Designing a minibinder against a bacterial aspartyl protease

The target, an aspartyl protease from unclassified Bacteroidota, possibly a single domain of it: MIIKIPIRLIQLEADGFHLFINAEINGKVANLLVDTGASKTVFDITRVSKFLRKRKKSFEQFNSLSTGLGTSTMESHFTTFKTFCISELKLEQYNAILLDMAHVNESYSLLGMPELDGVLGSDLLMKYNAVIDYKKLLLKLNMYVVCGIRYKV

The starting binder, 93 residues long: GLEILYYKGGLSKDDIESLAEILEKVTLRIVSGEEPYEGSFSSDDVSVYYYEKGDNYIIYINYKGRKFLAIMHIFNDDDDGSLWFEAWFYRLN

Here is the predicted structure of the unmutated complex.
């Protein structure tokens, strides 16, 4: 099965082309940069709270988790999404790597670009045999069939 | 009547039969008109969510901790009018 995700292509005069897709985290729309140069899919630790259901209570738990992780490396910062969806691809109980992306979003704000919630990296792009179709502006994820059946009800 | 059209491995015959019975329940909910466009149900170790998309049904199955996407097409046999489905399974985890 080939999943086709629309790419939003944004060109900056001096910075080249940037590829964005919509995904869903806990049923809420997320803006992701498609980056074949990133080894891991990561999410902005400063923005992840908007995807948590009980924002006020979750914010305290999230701040406590963030404070406990402090200035730790990327490997020390994790949360779990109930769902992470890219079109028909639904990942449940997804262990999300968190990274501070505030500096990227500050640069994006100065350039009038949409804010990033995360980066779709090579870990998922490789896992789902991704193809970037620049002609059609599609990200294609390939899911191989396990079984096909016909059944008389 | 179960017919296996394709098999790559990783599922037992009993697993395939159980998945077929799950999709039979989905089909019966659709054709009865109870939940013909979107629905869900669960048991102790199985949960299902489905919705209509174009001429197909998109079906998410949690089957004993294994997660599948199924793409299902419901049809009637041209000769005797019997109700059938054809379904293709993709592993999510």
């Amino acid at each position: 099965m080939i999943i086709k995700i629309p790419i939003r292509l944004i060109q900056l005069e001096a910075d080249g082309f940037h590829l964005f897709i919509n995904a869903e985290i806990n049923g809420k729309v997320a803006n992701l940069l498609v980056d074949t140069g990133a080894s891991k899919t990561v999410f902005d630790i400063t923005r992840v709270s908007k995807f948590l259901r009980k924002r006020k209570k979750s914010f305290e738990q999230f701040n406590s988790l963030s404070t406990g992780l402090g200035t730790s490396t990327m490997e020390s910062h994790f949360t779990t999404f109930k769902t992470f969806c890219i079109s028909e691809l639904k990942l449940e109980q997804y262990n999300a790597i968190l990274l501070d992306m505030a500096h990227v979003n500050e640069s994006y704000s100065l350039l009038g670009m949409p804010e990033l919630d995360g980066v779709l990296g090579s870990d998922l792009l490789m896992k789902y045999n991704a193809v970037i179709d620049y002609k059609k502006l599609l990200l294609k994820l390939n899911m191989y069939v396990v079984c096909g059946i016909r059944y008389k009800v | 009547g179960l017919e296996i059209l394709y098999y790559k491995g990783g599922l037992s015959k009993d697993d395939i039969e159980s998945l077929a019975e799950i999709l039979e329940k989905v089909t019966l909910r659709i054709v009865s008109g109870e939940e013909p466009y979107e629905g869900s149900f669960s048991s102790d170790d199985v949960s299902v969510y489905y919705y209509e998309k174009g001429d197909n049904y998109i079906i998410y199955i949690n089957y004993k901790g294994r997660k599948f996407l199924a793409i299902m097409h419901i049809f009637n046999d041209d000769d005797d009018g019997s109700l059938w489905f054809e379904a293709w399974f993709y592993r999510l985890n």

The site centers on the target's C-terminal stretch, M143 to V153. Binder strands 1 and 6 hydrogen-bond to its backbone, helix 1 rests against its side chains, and strands 3 to 5 reach target M1, E88 and K90. Every structure and outcome here is a computed prediction, untested by experiment. Each mutant is compared with the parent, the best design so far.

Problem. What happens with G9->I in a loop and A87->F in strand 6?

Solution. The pair is predicted to weaken binding, and the parent stays. G9 grazes target V146, and A87 makes a backbone hydrogen bond to target I149. Larger side chains may crowd these spots, but the mutant's placement is too uncertain to tell.

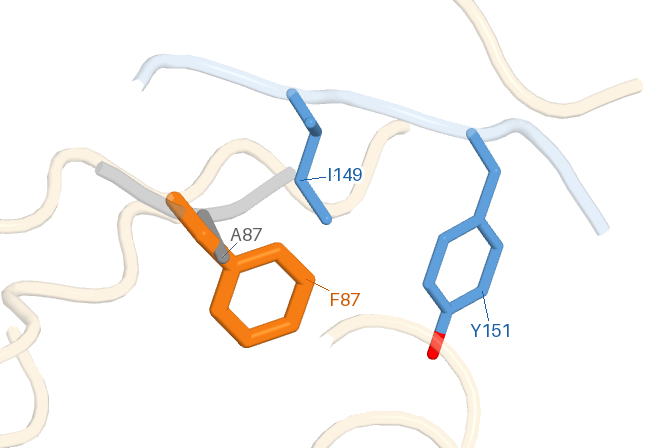
Binder A87->F near target I149 and Y151, with the old side chain gray, the new one orange and target residues blue. Here and below, any dashes link polar atoms that lie close in one sampled model; the discussion ignores those that don't recur across predictions.

Problem. How do L2->I in strand 1, I16->Q in helix 1, L83->F in strand 6 and L92->F in the C-terminal loop fare?

Solution. They are computed to be unfavorable and are dropped. The original residues make hydrophobic contacts with the target: L2 with I149 and Y151, I16 with C147, L83 with V153, and L92 with M143. Reshaping them or adding polarity could spoil the fit, though no reliable complex emerges to show how.

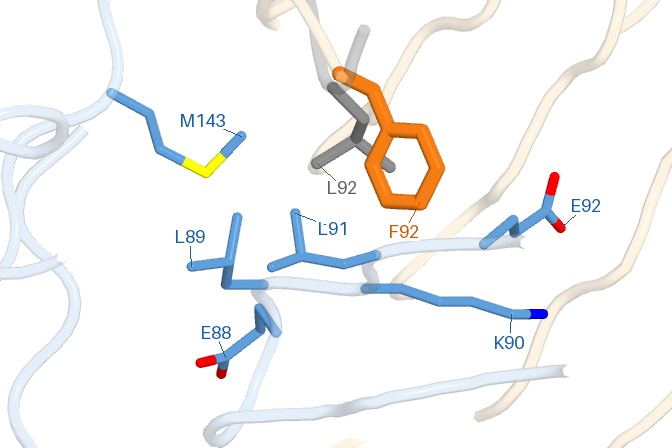
Binder L92->F near target E88 to E92 and M143.

Problem. What about G1->E at the N-terminus with K67->Q in strand 5?

Solution. This mutant is predicted to strengthen binding greatly and becomes the parent. E1 keeps glycine's backbone bond to target K152 and adds packing against it. Where K67 only brushed target E92, Q67 lies against L91 and E92 and hydrogen-bonds to the E92 backbone. Binder N62 also bonds to E92, and binder F68 and L92 gain contacts with target V146 and L89, although a few contacts elsewhere lapse. A firmer second patch may explain the gain, but neither substitution is tested alone.

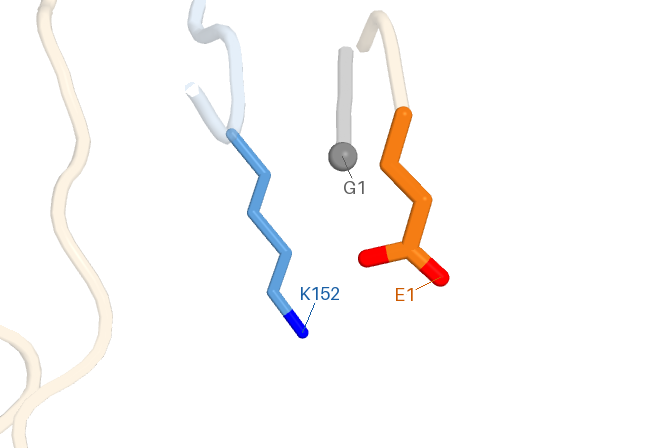
Binder G1->E beside target K152.

Problem. Does K8->F, in the loop after strand 1, help when paired with F85->I in strand 6?

Solution. The prediction is much weaker binding, so the parent stands. F8 meets target V146 as lysine does. I85 keeps target Y151 and V153 but loses I149, perhaps because its shorter, beta-branched side chain cannot span all three. Binder E3 also loses a salt bridge to target R150, and binder E24 a hydrogen bond to Y151.

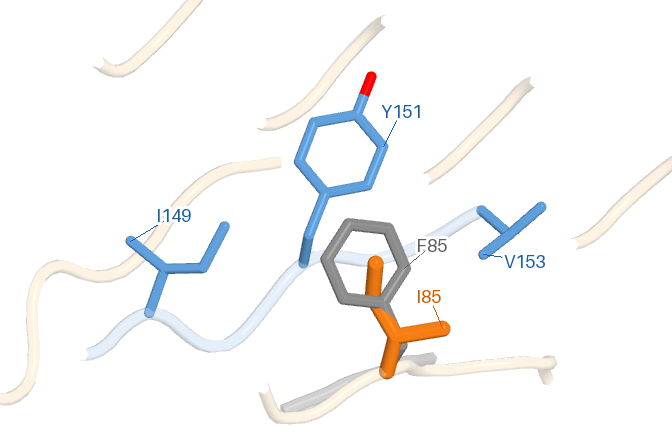
Binder F85->I with target I149, Y151 and V153.

Problem. What follows from E3->Q in strand 1 and Q67->Y?

Solution. Together they are predicted to be highly damaging, and neither is kept. Neutral Q3 touches target R150 but cannot form a salt bridge. Y67 still touches target E92, yet loses L91 and the hydrogen bond, while binder N62 also releases E92. The ring probably suits this edge less well than an amide, though the lost charge may contribute.

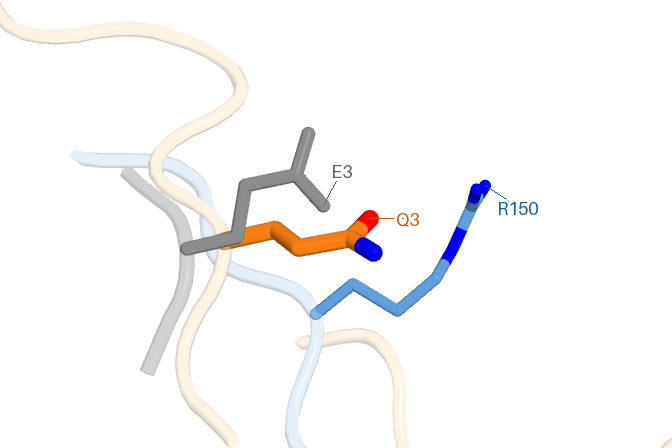
Binder E3->Q beside target R150.

Problem. Where do Y6->T in strand 1, E21->G in helix 1, Y60->R in strand 4 and L83->V lead?

Solution. The set is computed to be strongly unfavorable and is discarded. R60 preserves tyrosine's contacts with target E88 and K90, and V83 still holds target V153. T6 keeps its backbone bond to target G148 but no longer covers V145 and V146. G21 gives up a faint contact with target Y151, and glycine tends to destabilize helices. Lost packing and a looser helix are both plausible causes.

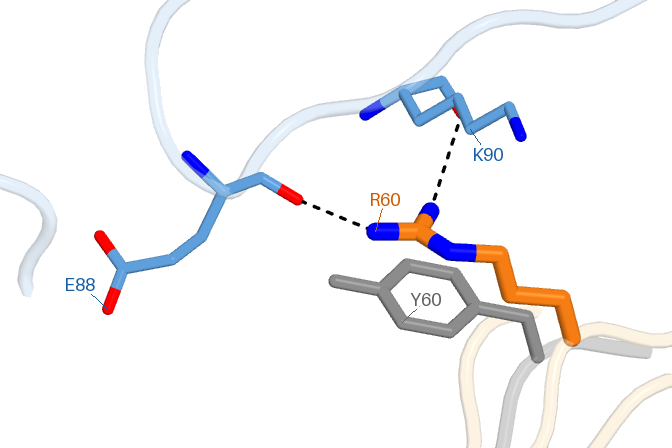
Binder Y60->R with target E88 and K90.

Problem. How does the binder respond to E3->G, S47->A in strand 3, F89->V in strand 6 and N93->D at the C-terminus?

Solution. Predicted binding weakens, leaving the parent in place. G3 has no side chain for the salt bridge to target R150. V89 keeps target C147 but falls short of I149, and binder I16 loses C147, suggesting a thinner hydrophobic cluster. A47 drops a marginal contact with target E92, while D93 retains the backbone bond to target K127.

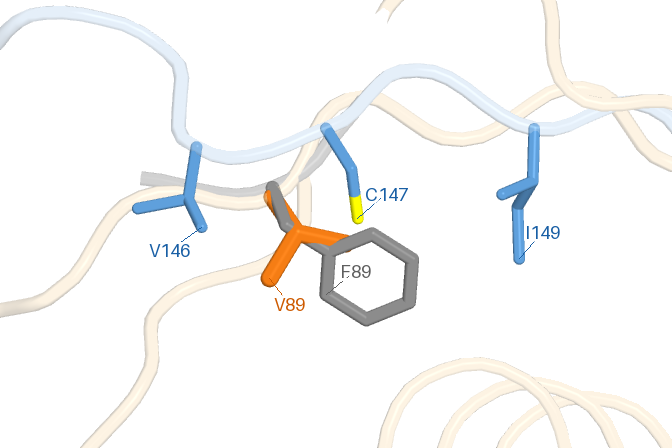
Binder F89->V with target V146, C147 and I149.

Problem. What comes of F68->L in strand 5 with F85->Y?

Solution. A large loss of binding is predicted, and the mutant is set aside. L68 no longer reaches target V146, and binder K8 stops packing there too. Y85 keeps all of phenylalanine's contacts, though its hydroxyl may be costly in largely hydrophobic surroundings. Either substitution could be responsible.

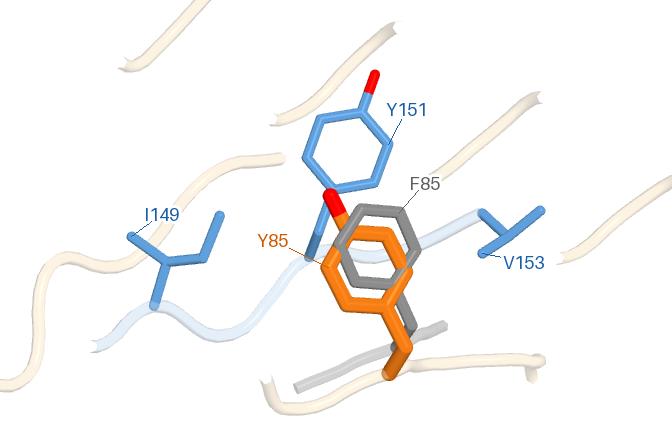
Binder F85->Y with target I149, Y151 and V153.

Problem. What do T27->F in helix 1 and Y60->E do?

Solution. They are predicted to be severely damaging and go no further. In the parent, T27 rests on target V153, and Y60 bonds to the target E88 backbone and lies against K90. A ring at 27 might be too bulky, and E60 might repel E88, but the modelled complex is too doubtful to confirm either.

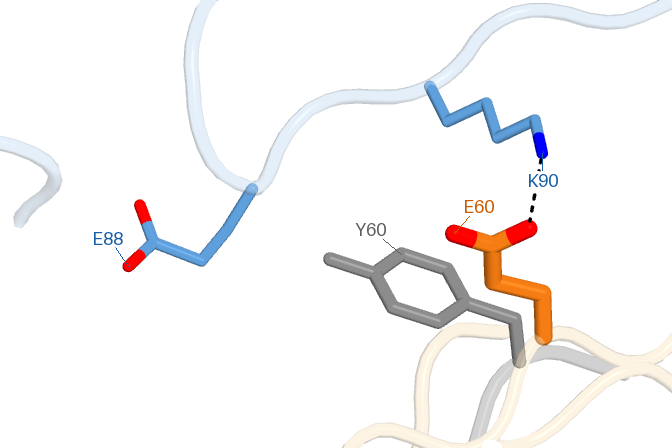
Binder Y60->E near target E88 and K90.

Problem. What is the effect of combining Y60->K, Q67->N, F85->I and L92->I?

Solution. The combination is computed to be very unfavorable, so the parent remains. K60 makes no lasting target contact. The shorter N67 hydrogen-bonds to target E92 but stops packing there and on L91. I85 packs against target Y151 alone. I92 gains target K90 but loses M143 and the backbone bond to Y128. The cost is probably spread over several positions.

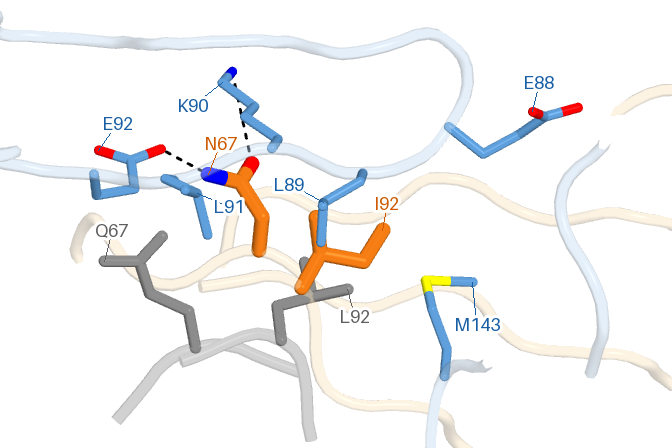
Binder L92->I and Q67->N with target E88 to E92 and M143.

Problem. Do D78->E in a loop and R91->M in strand 6 matter?

Solution. They are predicted to weaken binding and are not retained. Position 78 has no stable target contact in either form, and both residues at 91 only skim target M143 and V146. Binder F68 leaves V146, but the contacts otherwise explain little.

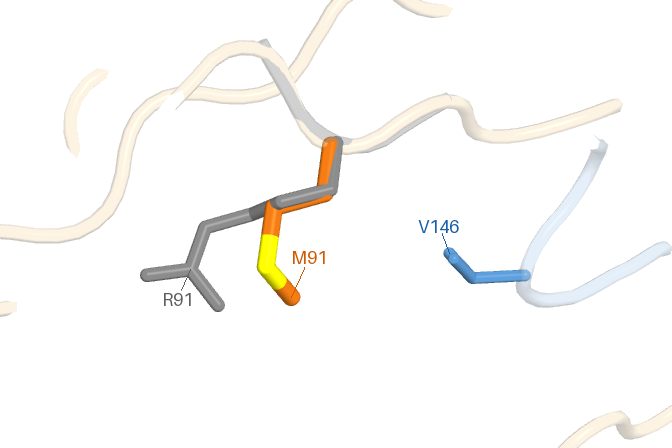
Binder R91->M near target V146.

Problem. How about L5->T in strand 1 with K8->L?

Solution. Predicted binding falls sharply, and the parent is unchanged. L5 lies across target G148, I149 and R150, whereas T5 trades that packing for hydrogen bonds to the G148 and I149 backbone. L8 keeps target V146 and adds Y144, but binder F68 and W88 lose V146 and G148. The new contacts apparently do not repay the lost hydrophobic cover.

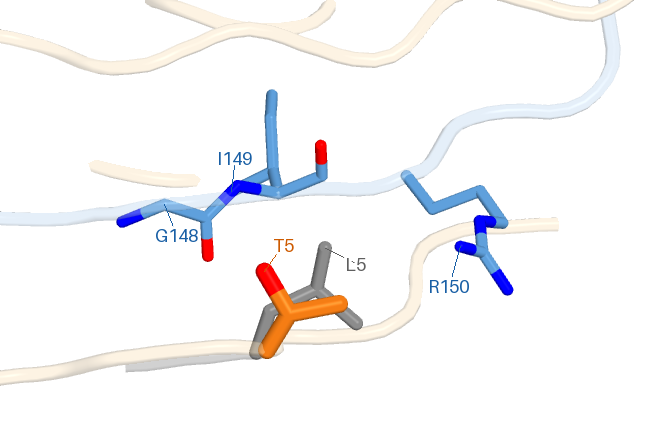
Binder L5->T with target G148, I149 and R150.

Problem. What results from T27->V with D77->S in strand 5?

Solution. This pair is predicted to be advantageous, giving a new parent. V27 touches target V153 just as threonine does, and position 77 makes no persistent contact before or after. Replacing a hydroxyl with a methyl plausibly suits the nonpolar neighbor, although the unchanged contacts cannot settle which substitution helps.

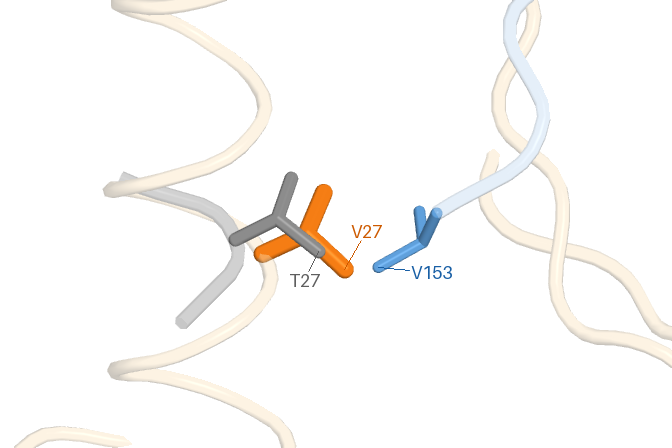
Binder T27->V beside target V153.

Problem. What if E52->R in strand 3 accompanies R91->M?

Solution. The mutant is computed to be unfavorable and is passed over. Neither residue at 52 engages the target steadily, and M91 grazes target V146 but no longer M143. Binder F68 again leaves V146. That repetition hints that R91 supports the local structure, though R91->M never appears alone.

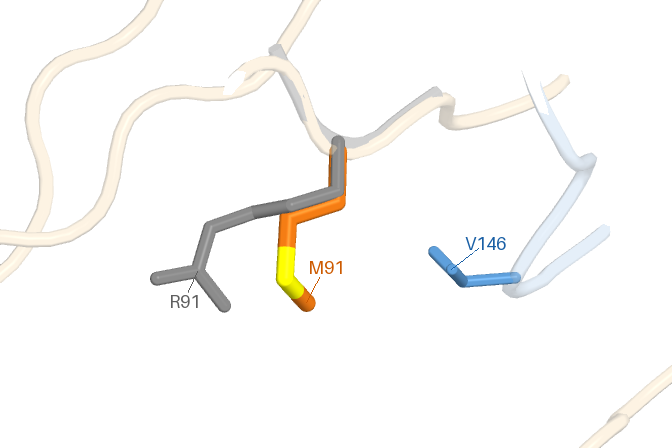
Binder R91->M shown with target V146.

Problem. What do Y7->D in strand 1, E21->W and V31->E in helix 1, and F85->L yield?

Solution. They are predicted to strengthen binding, and all are carried forward. D7 skims target V146 as tyrosine does, W21 loses a faint touch on target Y151, and position 31 has no steady contact either way. L85 keeps target I149, Y151 and V153, which isoleucine does not manage, so its shape may matter more than aromaticity. Binder E86 adds packing on target R150, while binder F75 loses it and E3 loses its salt bridge, which therefore seems dispensable. The contacts do not reveal the source of the gain.

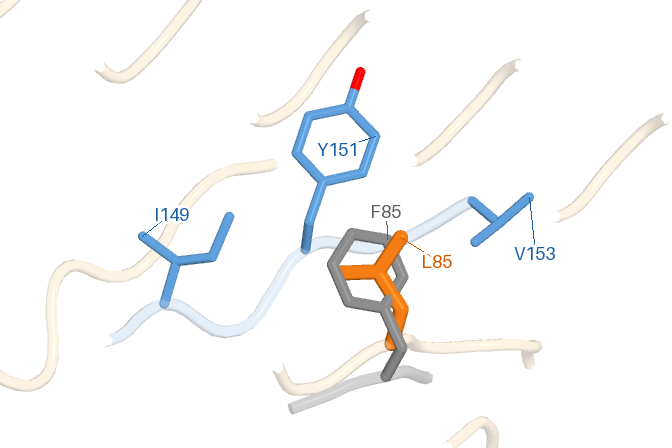
Binder F85->L with target I149, Y151 and V153.

This mutant is the best overall, with a confidently modelled interface and much stronger predicted binding than the start. It carries G1->E, Y7->D, E21->W, T27->V, V31->E, K67->Q, D77->S and F85->L.

Its sequence: ELEILYDKGGLSKDDIESLAWILEKVVLRIESGEEPYEGSFSSDDVSVYYYEKGDNYIIYINYKGRQFLAIMHIFNSDDDGSLWLEAWFYRLN

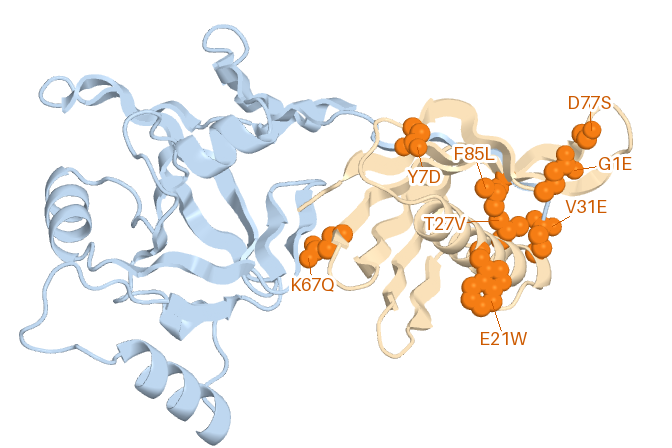
The final complex, with the target pale blue, the binder pale orange and side chains that differ from the start as orange spheres.

What does this target want? The predictions favor backbone pairing of binder strands 1 and 6 with target V146 to V153, covered by hydrophobic side chains. On the binder, that means leucine at 5, aromatics at 6, 68 and 89, valine at 27, and leucine or phenylalanine at 85. Acidic E1 and E86 sit by target K152 and R150. At the second patch, the predictions favor binder Y60, N62 and Q67 hydrogen-bonding to target E88 and E92, with binder L92 against target L89 and M143.

Since substitutions always come in groups, the warnings are inferences. The predictions disfavor shorter, beta-branched residues at binder 5, 6, 85 and 89, charge at 60, tyrosine or asparagine at 67, methionine at 91 and, less certainly, bulky rings at 27 and 87.